Biochemist: The target is IlvM from Gammaproteobacteria: MQTYQFTLDVNQRPETLERILRVIRHRGFYVVAMNMTAQGEQANIDFTVKSDRAFALLTNQLSKVYDVLAIHQVRA

The starting antibody Fv, numbered sequentially along each chain, is: VH: EVQLVESGGGLVQPGGSLKLSCAASGFTFSIYEMNWVRQAPGKGLEWVARIYVIDGFSDTYYADSVKDRFTISRDDSKNTAYLQMNNLKTEDTAVYYCAREEFGEEEDDEYWGQGTLVTVSS VL: QTVVTQEPSLTVSPGGTVTLTCGSSTGAITDLQSLNWVQQKPGQAPRGLIGSINIRFSGTPARFSGSLLGGKAALTLSGVQPEDEAEYYCLLQLRTYSVFGGGTKLTVL

Predicted complex (target, then binder):
């Protein structure tokens, strides 16, 4: 079980966070910690997730979500 | 076993319409992203459209070459994806494949259908 | 509007090693992007080989490996077999669209 930390820059729409959380769940990852900081019509969301699966399986799907503008991996 | 079966291809005149179906079995259809990909005779693969639905919110995307003429949709109660093709042009002639991406908790093969041929000519 | 570029053709001897590349017109391909490799043999439907740059699908032989190389995605075949003769496509999946490379025809001689 590995832990991954990453940050998303997103467009803030009512469904944005729910879509992201569903992707995380569908790819077999669990959210351990989350922090969202709103910046007008955009937001920055910090995630700590864990899984036995490769991190790329999550970032692959997140890179295809319309409201996810950027993905930044936080190095341990 | 996972199966994807395309149907609805055929011969149509320019300006005509067709609706393709992709019948899925052997997996939980509603949680997968579905794609249509086409291949003109003797040419490479071209991505056409993508659909993913999350809690009633739909993400649909189209190649520029088909935007505003094609509509991707799905009916999860029938385990079927669709591609409605309107105002068809001769350059739309291709074999059309549906494809299912890998699901997140298991490392399964990506699956493709056998394809259905659409021919647009006078 | 991104163009994805692959070698049009490559030749390799049986048992040899060959590397196919996949480059993007809009910049280096990174390990945070969605890039897949797809095989198509003559007269057959396409078959997925690798997703997320380097993740082999369960039916993909171990002689296939994916990586990043100098800002391009790479598919390396080690110990090439005659049945590997096929056309290989990379697929770059972006926020609002996806794009295939032009394909590499691999000839095994």
């Amino acid at each position: 079980m590995q832990t991954y930390q990453f940050t998303l820059d997103v467009n803030q729409r009512p469904e944005t966070l729910e879509r992201i959380l569903r992707v995380i769940r569908h790819r077999g990852f669990y959210v351990v910690a989350m922090n969202m900081t709103a910046q007008g019509e955009q937001a920055n969301i910090d995630f700590t997730v864990k899984s036995d699966r490769a991190f790329a399986l999550l970032t692959n799907q997140l890179s295809k979500v319309y409201d996810v503008l950027a993905i930044h991996q936080v190095r341990a | 076993e996972v199966q994807l079966v395309e149907s609805g291809g055929g011969l149509v005149q320019p300006g005509g319409s067709l609706k393709l179906s992709c019948a899925a079995s052997g997996f939980t259809f509603s949680i997968y992203e579905m794609n249509w990909v086409r291949q003109a005779p003797g040419k490479g693969l071209e991505w056409v459209a993508r659909i993913y639905v999350i809690d009633g919110f739909s993400d649909t995307y189209y190649a520029d070459s088909v935007k505003d003429r094609f509509t991707i949709s799905r009916d999860d109660s029938k385990n079927t994806a669709y591609l409605q093709m309107n105002n068809l042009k001769t350059e739309d002639t291709a074999v059309y494949y549906c494809a299912r991406e890998e699901f997140g908790e298991e490392e399964d093969d990506e699956y493709w259908g056998q394809g259905t041929l659409v021919t647009v000519s006078s | 509007q991104t163009v994805v570029t692959q070698e049009p053709s490559l030749t390799v001897s049986p048992g040899g090693t060959v590397t196919l590349t996949c480059g993007s017109s809009t910049g280096a391909i990174t390990d945070l992007q969605s890039l897949n490799w797809v095989q198509q043999k003559p007269g057959q439907a396409p078959r997925g080989l690798i997703g997320s740059i380097n993740i082999r699908f369960s039916g993909t032989p171990a002689r296939f490996s994916g990586s990043l190389l100098g800002g391009k995605a790479a598919l390396t075949l080690s110990g090439v077999q005659p049945e590997d003769e096929a056309e290989y496509y990379c697929l770059l999946q972006l926020r609002t669209y996806s794009v295939f490379g032009g394909g590499t025809k691999l000839t095994v001689l």

Structural biologist: Every structure here is predicted, and every binding outcome is inferred from those models rather than measured.

Biochemist: What does the first trial, VH I31V/E102D/E105A, do?

Structural biologist: It is computed to be neutral, so the start remains the incumbent. In CDR-H1, VH I31 rests against target H26, while the two CDR-H3 glutamates only graze the target. No replacement keeps a steady contact, suggesting these contacts contribute little here.

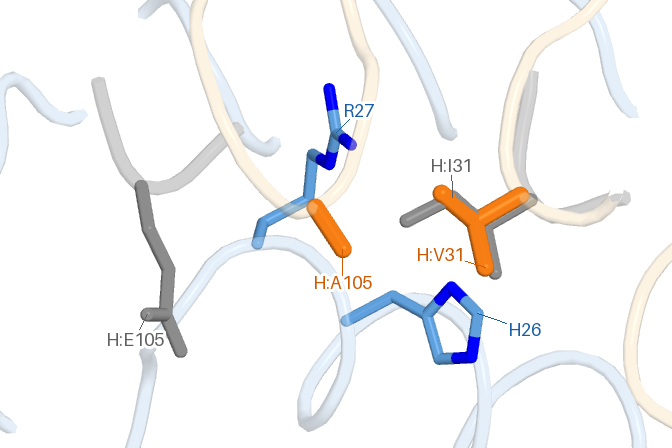
VH E105A and I31V near target H26 and R27, with the old binder overlaid on the new pose, old side chains gray, new ones orange and target residues blue. Throughout, dashed lines are the polar contacts of just the one model drawn; the text goes by what most predictions agree on, which may be fewer bonds.

Biochemist: And VH D59A with VL L32I?

Structural biologist: The pair is strongly disfavored by the calculation. In CDR-H2, VH D59 forms a salt bridge with target R19; in CDR-L1, VL L32 lies against target T59. The variant has no reliable pose. Alanine cannot keep the bridge, though the reshaped VL side chain may also matter.

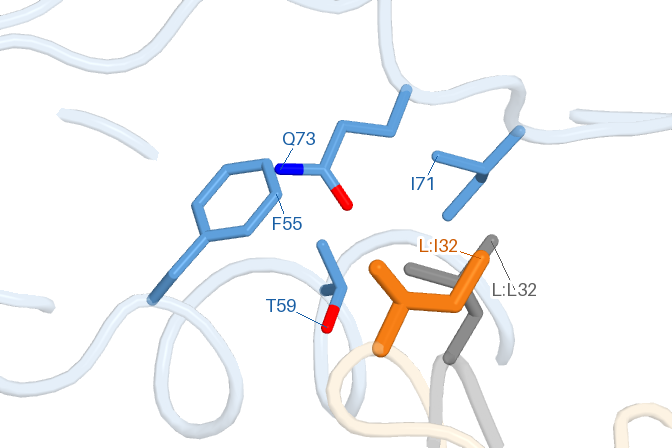
VL L32I beside target F55, T59, I71 and Q73.

Biochemist: What about VL S52N/L94F?

Structural biologist: That is computed to be very unfavorable. VL S52 in CDR-L2 hydrogen-bonds to target N60, and VL L94 in CDR-L3 skims target S63 and K64. Both replacements are larger, so crowding is plausible, but no dependable complex emerges to show it.

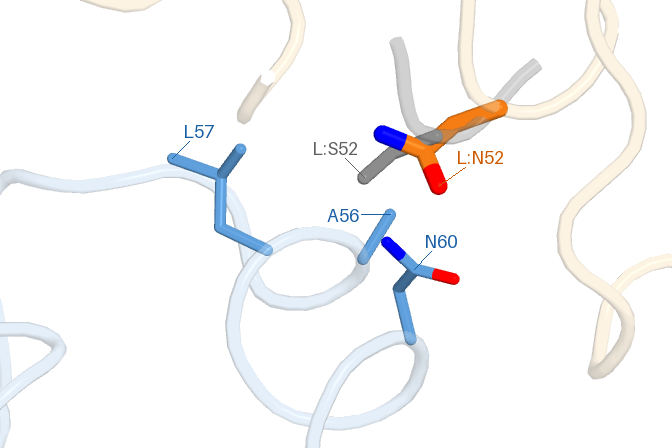
VL S52N near target A56, L57 and N60.

Biochemist: Suppose VL S52N comes with VH G104E instead?

Structural biologist: The calculation disfavors that too. The backbone of VH G104 in CDR-H3 hydrogen-bonds to target R53, and glutamate might restrict the loop's shape. The variant's placement is uncertain. VL S52N appears in both setbacks, but never alone.

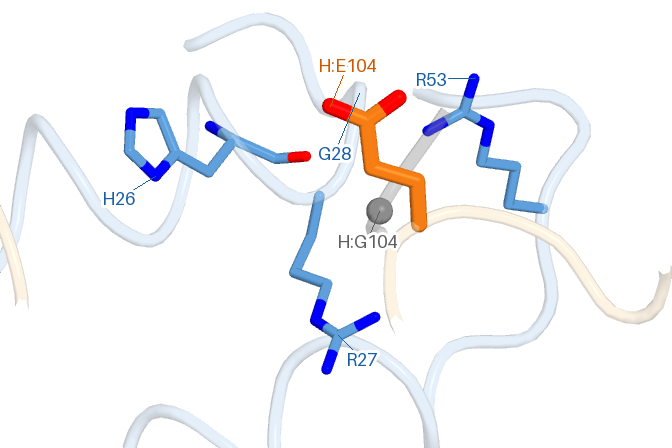
VH G104E with target H26, R27, G28 and R53.

Biochemist: How does VH F57N/E101D fare?

Structural biologist: It is computed to be unfavorable, with no trustworthy pose. VH F57 in CDR-H2 leans on target E15, and VH E101 in CDR-H3 pairs with target R27. Losing the ring or shortening the acid's reach could each be responsible.

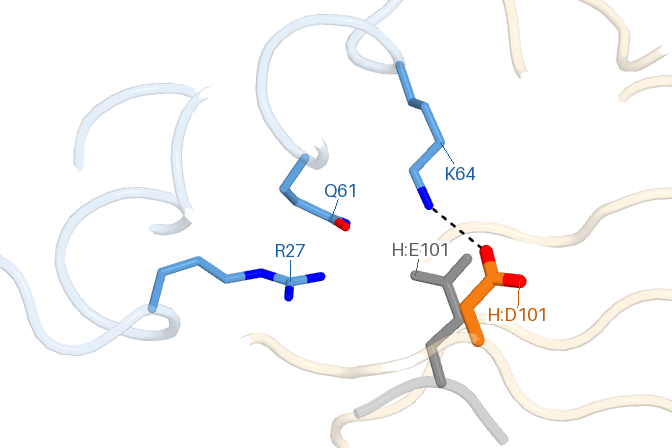
VH E101D near target R27, Q61 and K64.

Biochemist: What happens with VH Y52R/D59R, both in CDR-H2?

Structural biologist: This trial is heavily disfavored by the calculation. VH Y52 only brushes target H26, but VH D59R swaps the partner of target R19 for a like charge. Repulsion is a reasonable inference, although the new contacts cannot be assigned.

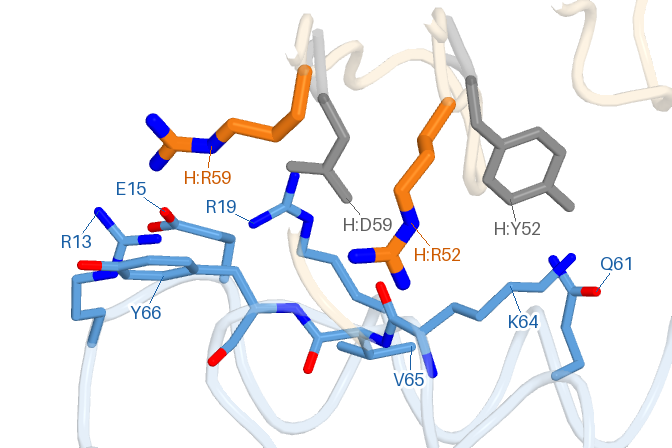
VH Y52R/D59R overlaid on the earlier pose, with target residues including R19, Q61, K64 and Y66.

Biochemist: And VH I31L with VL L94Y?

Structural biologist: They are computed to be unfavorable. Leucine reshapes the side chain against target H26, and tyrosine enlarges one at the edge of target S63 and K64. Both trials with a ring at VL 94 lack a convincing pose, hinting at limited room.

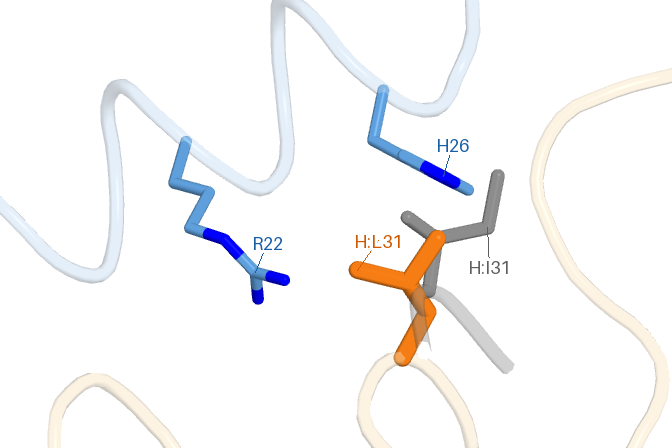
VH I31L beside target R22 and H26.

Biochemist: What about VH I31F/Y52R?

Structural biologist: The calculation favors it, and it becomes the incumbent. VH F31 keeps the contact with target H26. VH R52 now lies along target Q61, hydrogen-bonding to its side chain and to the backbone of target Q61 and K64. VH I54 and F57 gain packing against target V23 and R19 respectively, though VH D55 nears the like-charged target E18. Neither edit is isolated, but arginine's acceptability here casts more suspicion on the earlier VH D59R.

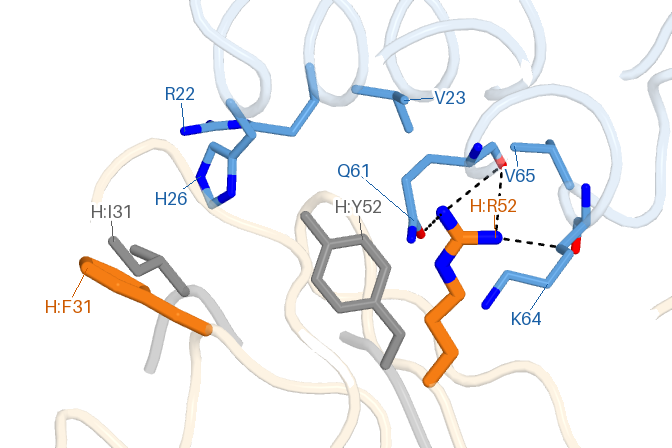
VH I31F/Y52R among target R22, V23, H26, Q61, K64 and V65.

Biochemist: From there, what does VH E101Q/D108L do?

Structural biologist: It is computed to be highly unfavorable. In this incumbent's CDR-H3, VH E101 forms a salt bridge with target K64, and VH D108 with target R27 and R53. Neutralizing both leaves no reliable pose, probably because this basic patch loses its countercharges.

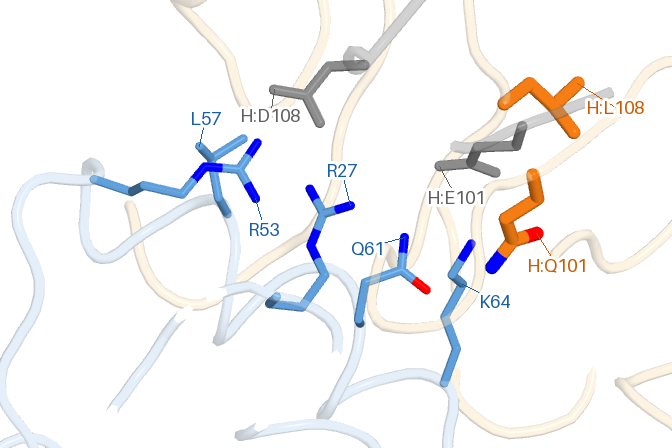
VH E101Q/D108L overlaid on the earlier pose, near target R27, R53, L57, Q61 and K64.

Biochemist: How about VH R52Y with VL Q93E?

Structural biologist: That combination is disfavored by the calculation. The tyrosine merely grazes target Q61, giving up the arginine's hydrogen bonds. In CDR-L3, VL 93 trades a hydrogen bond to target K64 for a salt bridge, while VH E101 switches from that lysine to target R27. The new bridge may therefore just displace another.

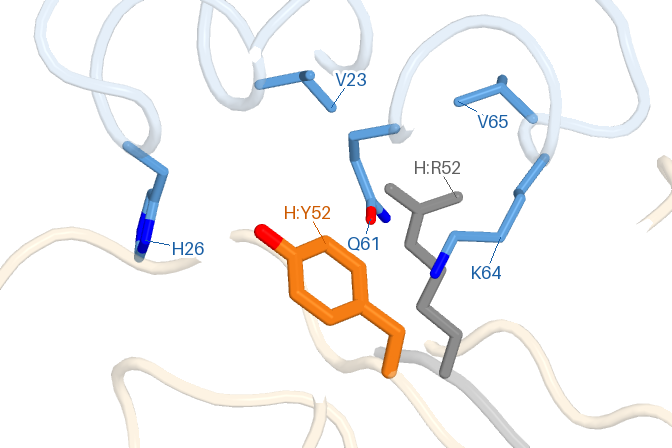
VH R52Y with target V23, H26, Q61, K64 and V65.

Biochemist: And VH R50Q/E102T?

Structural biologist: The calculation strongly disfavors it. VH R50 in CDR-H2 hardly reaches target K64, whereas VH E102 now has a salt bridge to target R27 and a backbone hydrogen bond to target Q61. Losing that acid may be costly, but without a credible pose or separate edits, the cause stays open.

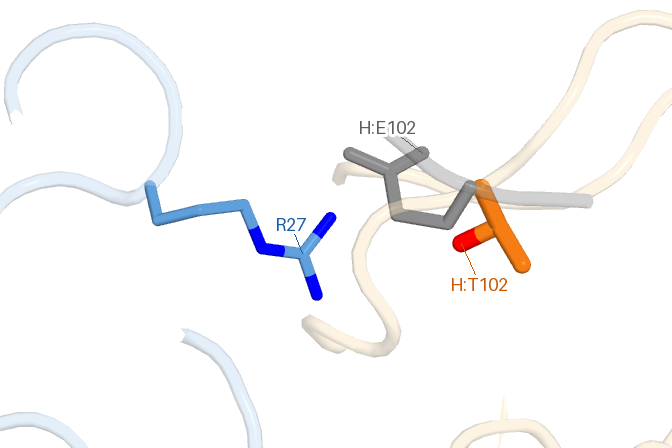
VH E102T beside target R27.

Biochemist: What comes of VH R52Y/E105A with VL Q93E?

Structural biologist: It is computed to be very unfavorable. VH Y52 hydrogen-bonds to target H26 in place of the arginine's network, and VL E93 again pairs with target K64. VH E105 has a salt bridge to target R25, a backbone bond with target H26 and packing against target G28; alanine leaves only glancing contacts. That loss may explain the larger setback.

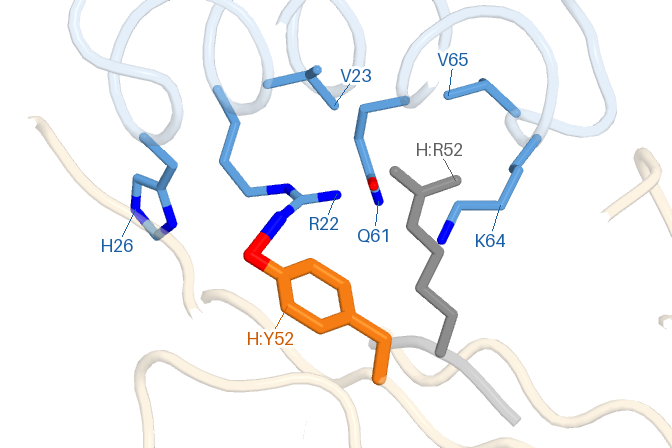
VH R52Y among target R22, V23, H26, Q61, K64 and V65.

Biochemist: And VH F29S/R52Y/E105A?

Structural biologist: This set is computed to be favorable and becomes the incumbent. VH Y52 now hydrogen-bonds to the side chain and backbone of target Q61, and sits against target K64 and V65. The VH A105 backbone bonds to target R53, and VH F31 adds contacts with target V23 and Q61. VH 29, in CDR-H1, has no steady contact before or after. The contrast with the previous trial could reflect keeping VL Q93, an indirect effect of VH S29, or both.

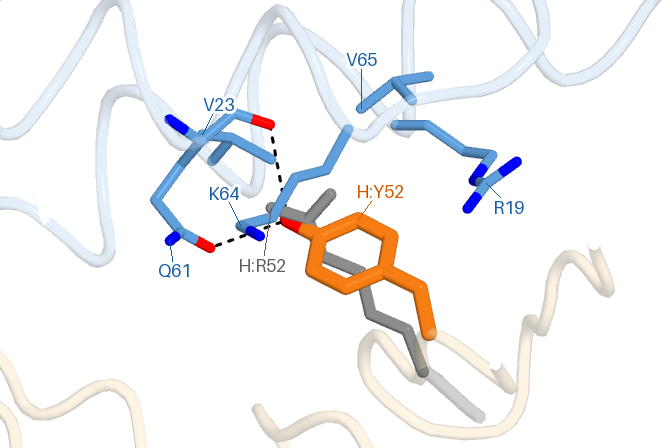
VH R52Y near target R19, V23, Q61, K64 and V65.

Biochemist: What about VH I54Y with VL R95I?

Structural biologist: They are disfavored by the calculation. In CDR-H2, VH 54 moves from target R22 to target R19 and V65, while VH Y52 loses that valine, suggesting the rings compete. In CDR-L3, VL R95 bonds to the target Y66 backbone and touches target L69. Isoleucine's side chain cannot donate that bond and settles against target S63.

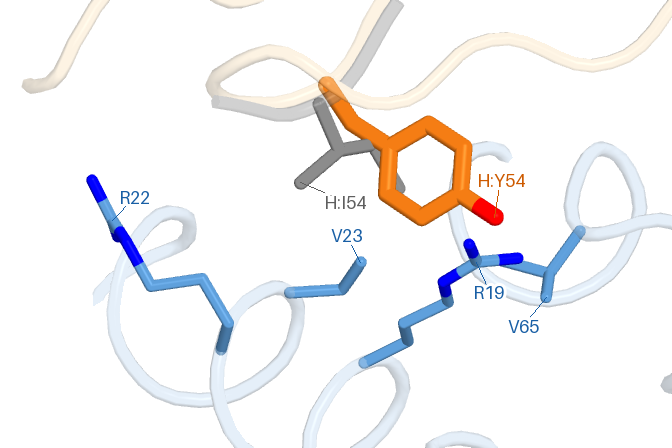
VH I54Y with target R19, R22, V23 and V65.

Biochemist: How does VH I54V/G56D fare?

Structural biologist: It is favored by the calculation and carried forward as the incumbent. VH V54 still rests on target R22, and VH D56, also in CDR-H2, has no more steady contact than the glycine. VH R50 approaches the like-charged target K64. These contacts do not explain the gain.

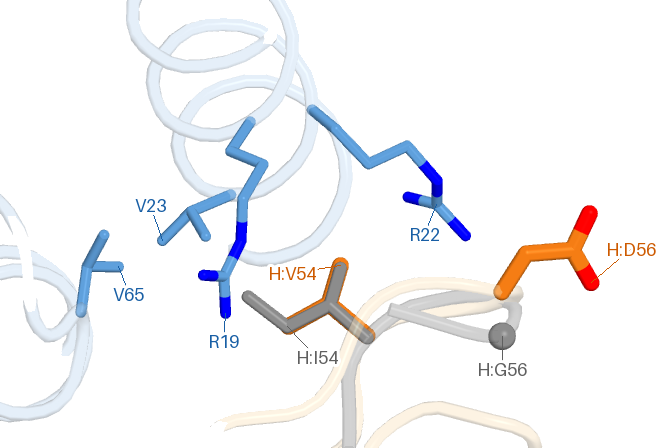
VH I54V/G56D with target R19, R22, V23 and V65.

Biochemist: And VH A105S with VL Q33Y?

Structural biologist: The calculation is indifferent, so the incumbent stays. VH 105 keeps its backbone bond to target R53. In CDR-L1, VL 33 goes from brushing target N60 to bonding with it through the backbone and touching target S63. However, VH Y52 loses its bond to the target Q61 backbone, perhaps offsetting the gains.

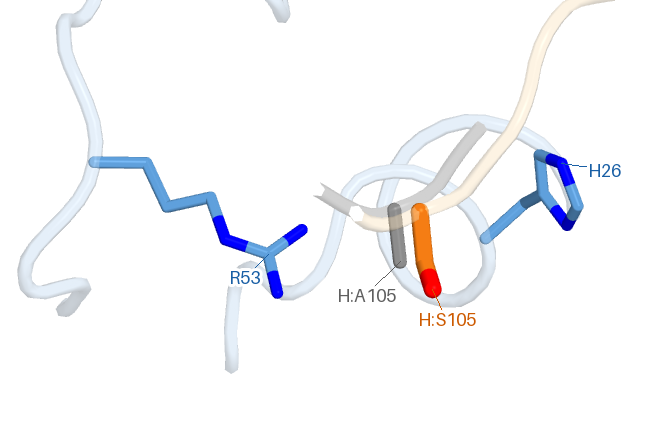
VH A105S beside target H26 and R53.

Biochemist: What does VH F103W with VL D31T do?

Structural biologist: It is computed to be neutral and is not kept. In CDR-H3, VH F103 lies against target Q61 and K64, whereas tryptophan covers target V23, H26, R27 and Q61. In CDR-L1, VL T31 firms up faint contacts with target A56 and T59. But VH F31 loses target V23 and Q61, so the larger ring may mostly redistribute packing.

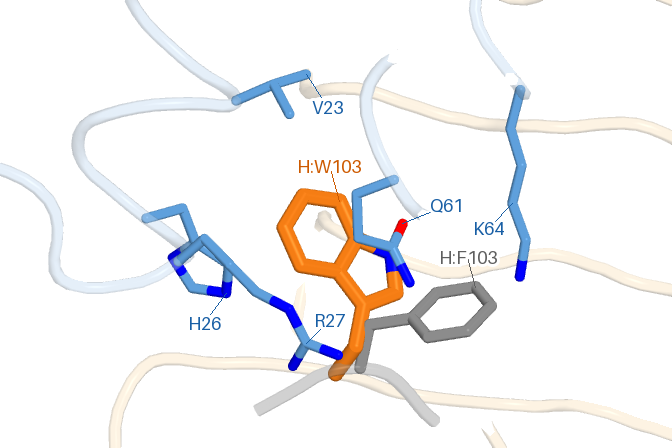
VH F103W among target V23, H26, R27, Q61 and K64.

Biochemist: Which design is best overall?

Structural biologist: The incumbent carrying VH F29S/I31F/I54V/G56D/E105A, with VL unchanged, which the calculation strongly favors over the start: VH: EVQLVESGGGLVQPGGSLKLSCAASGFTSSFYEMNWVRQAPGKGLEWVARIYVVDDFSDTYYADSVKDRFTISRDDSKNTAYLQMNNLKTEDTAVYYCAREEFGAEEDDEYWGQGTLVTVSS VL: QTVVTQEPSLTVSPGGTVTLTCGSSTGAITDLQSLNWVQQKPGQAPRGLIGSINIRFSGTPARFSGSLLGGKAALTLSGVQPEDEAEYYCLLQLRTYSVFGGGTKLTVL

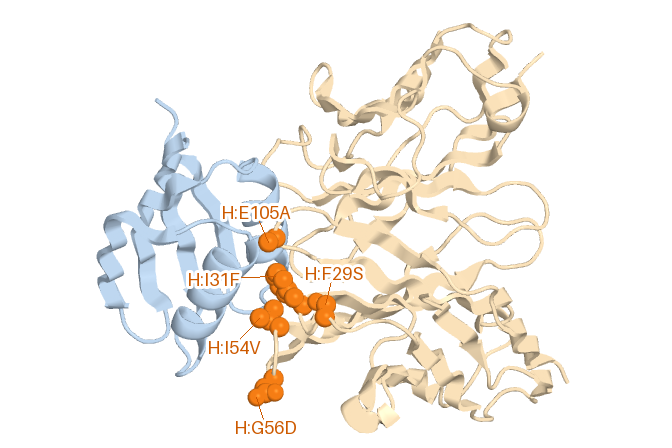
The final complex, with the target pale blue, the binder pale orange and side chains that differ from the start as orange spheres.

Biochemist: What does this target want from a binder?

Structural biologist: The predictions favor acids facing its basic residues: VH E33 at target K64, VH D55 at target R22, VH D59 at target R19 and VH D108 at target R27. They also favor aromatic packing, with VH F31, Y52 and F103 gathered around target Q61, and VH F57 against target E15, E18 and R19. Small VH G104 and A105 supply backbone hydrogen bonds.

In VL, the favored pattern is polar side chains for hydrogen bonding: VL S52 to target N60, VL Q93 to target S63 and K64, and VL R95 to the target Y66 backbone. VL L32 and I55 add nonpolar packing.

Because the edits come in groups, individual warnings are tentative. Still, the predictions favor keeping the charge at VH 59, 101 and 108, and avoiding rings at VH 54 and VL 94, asparagine at VL 52 and glutamate at VL 93.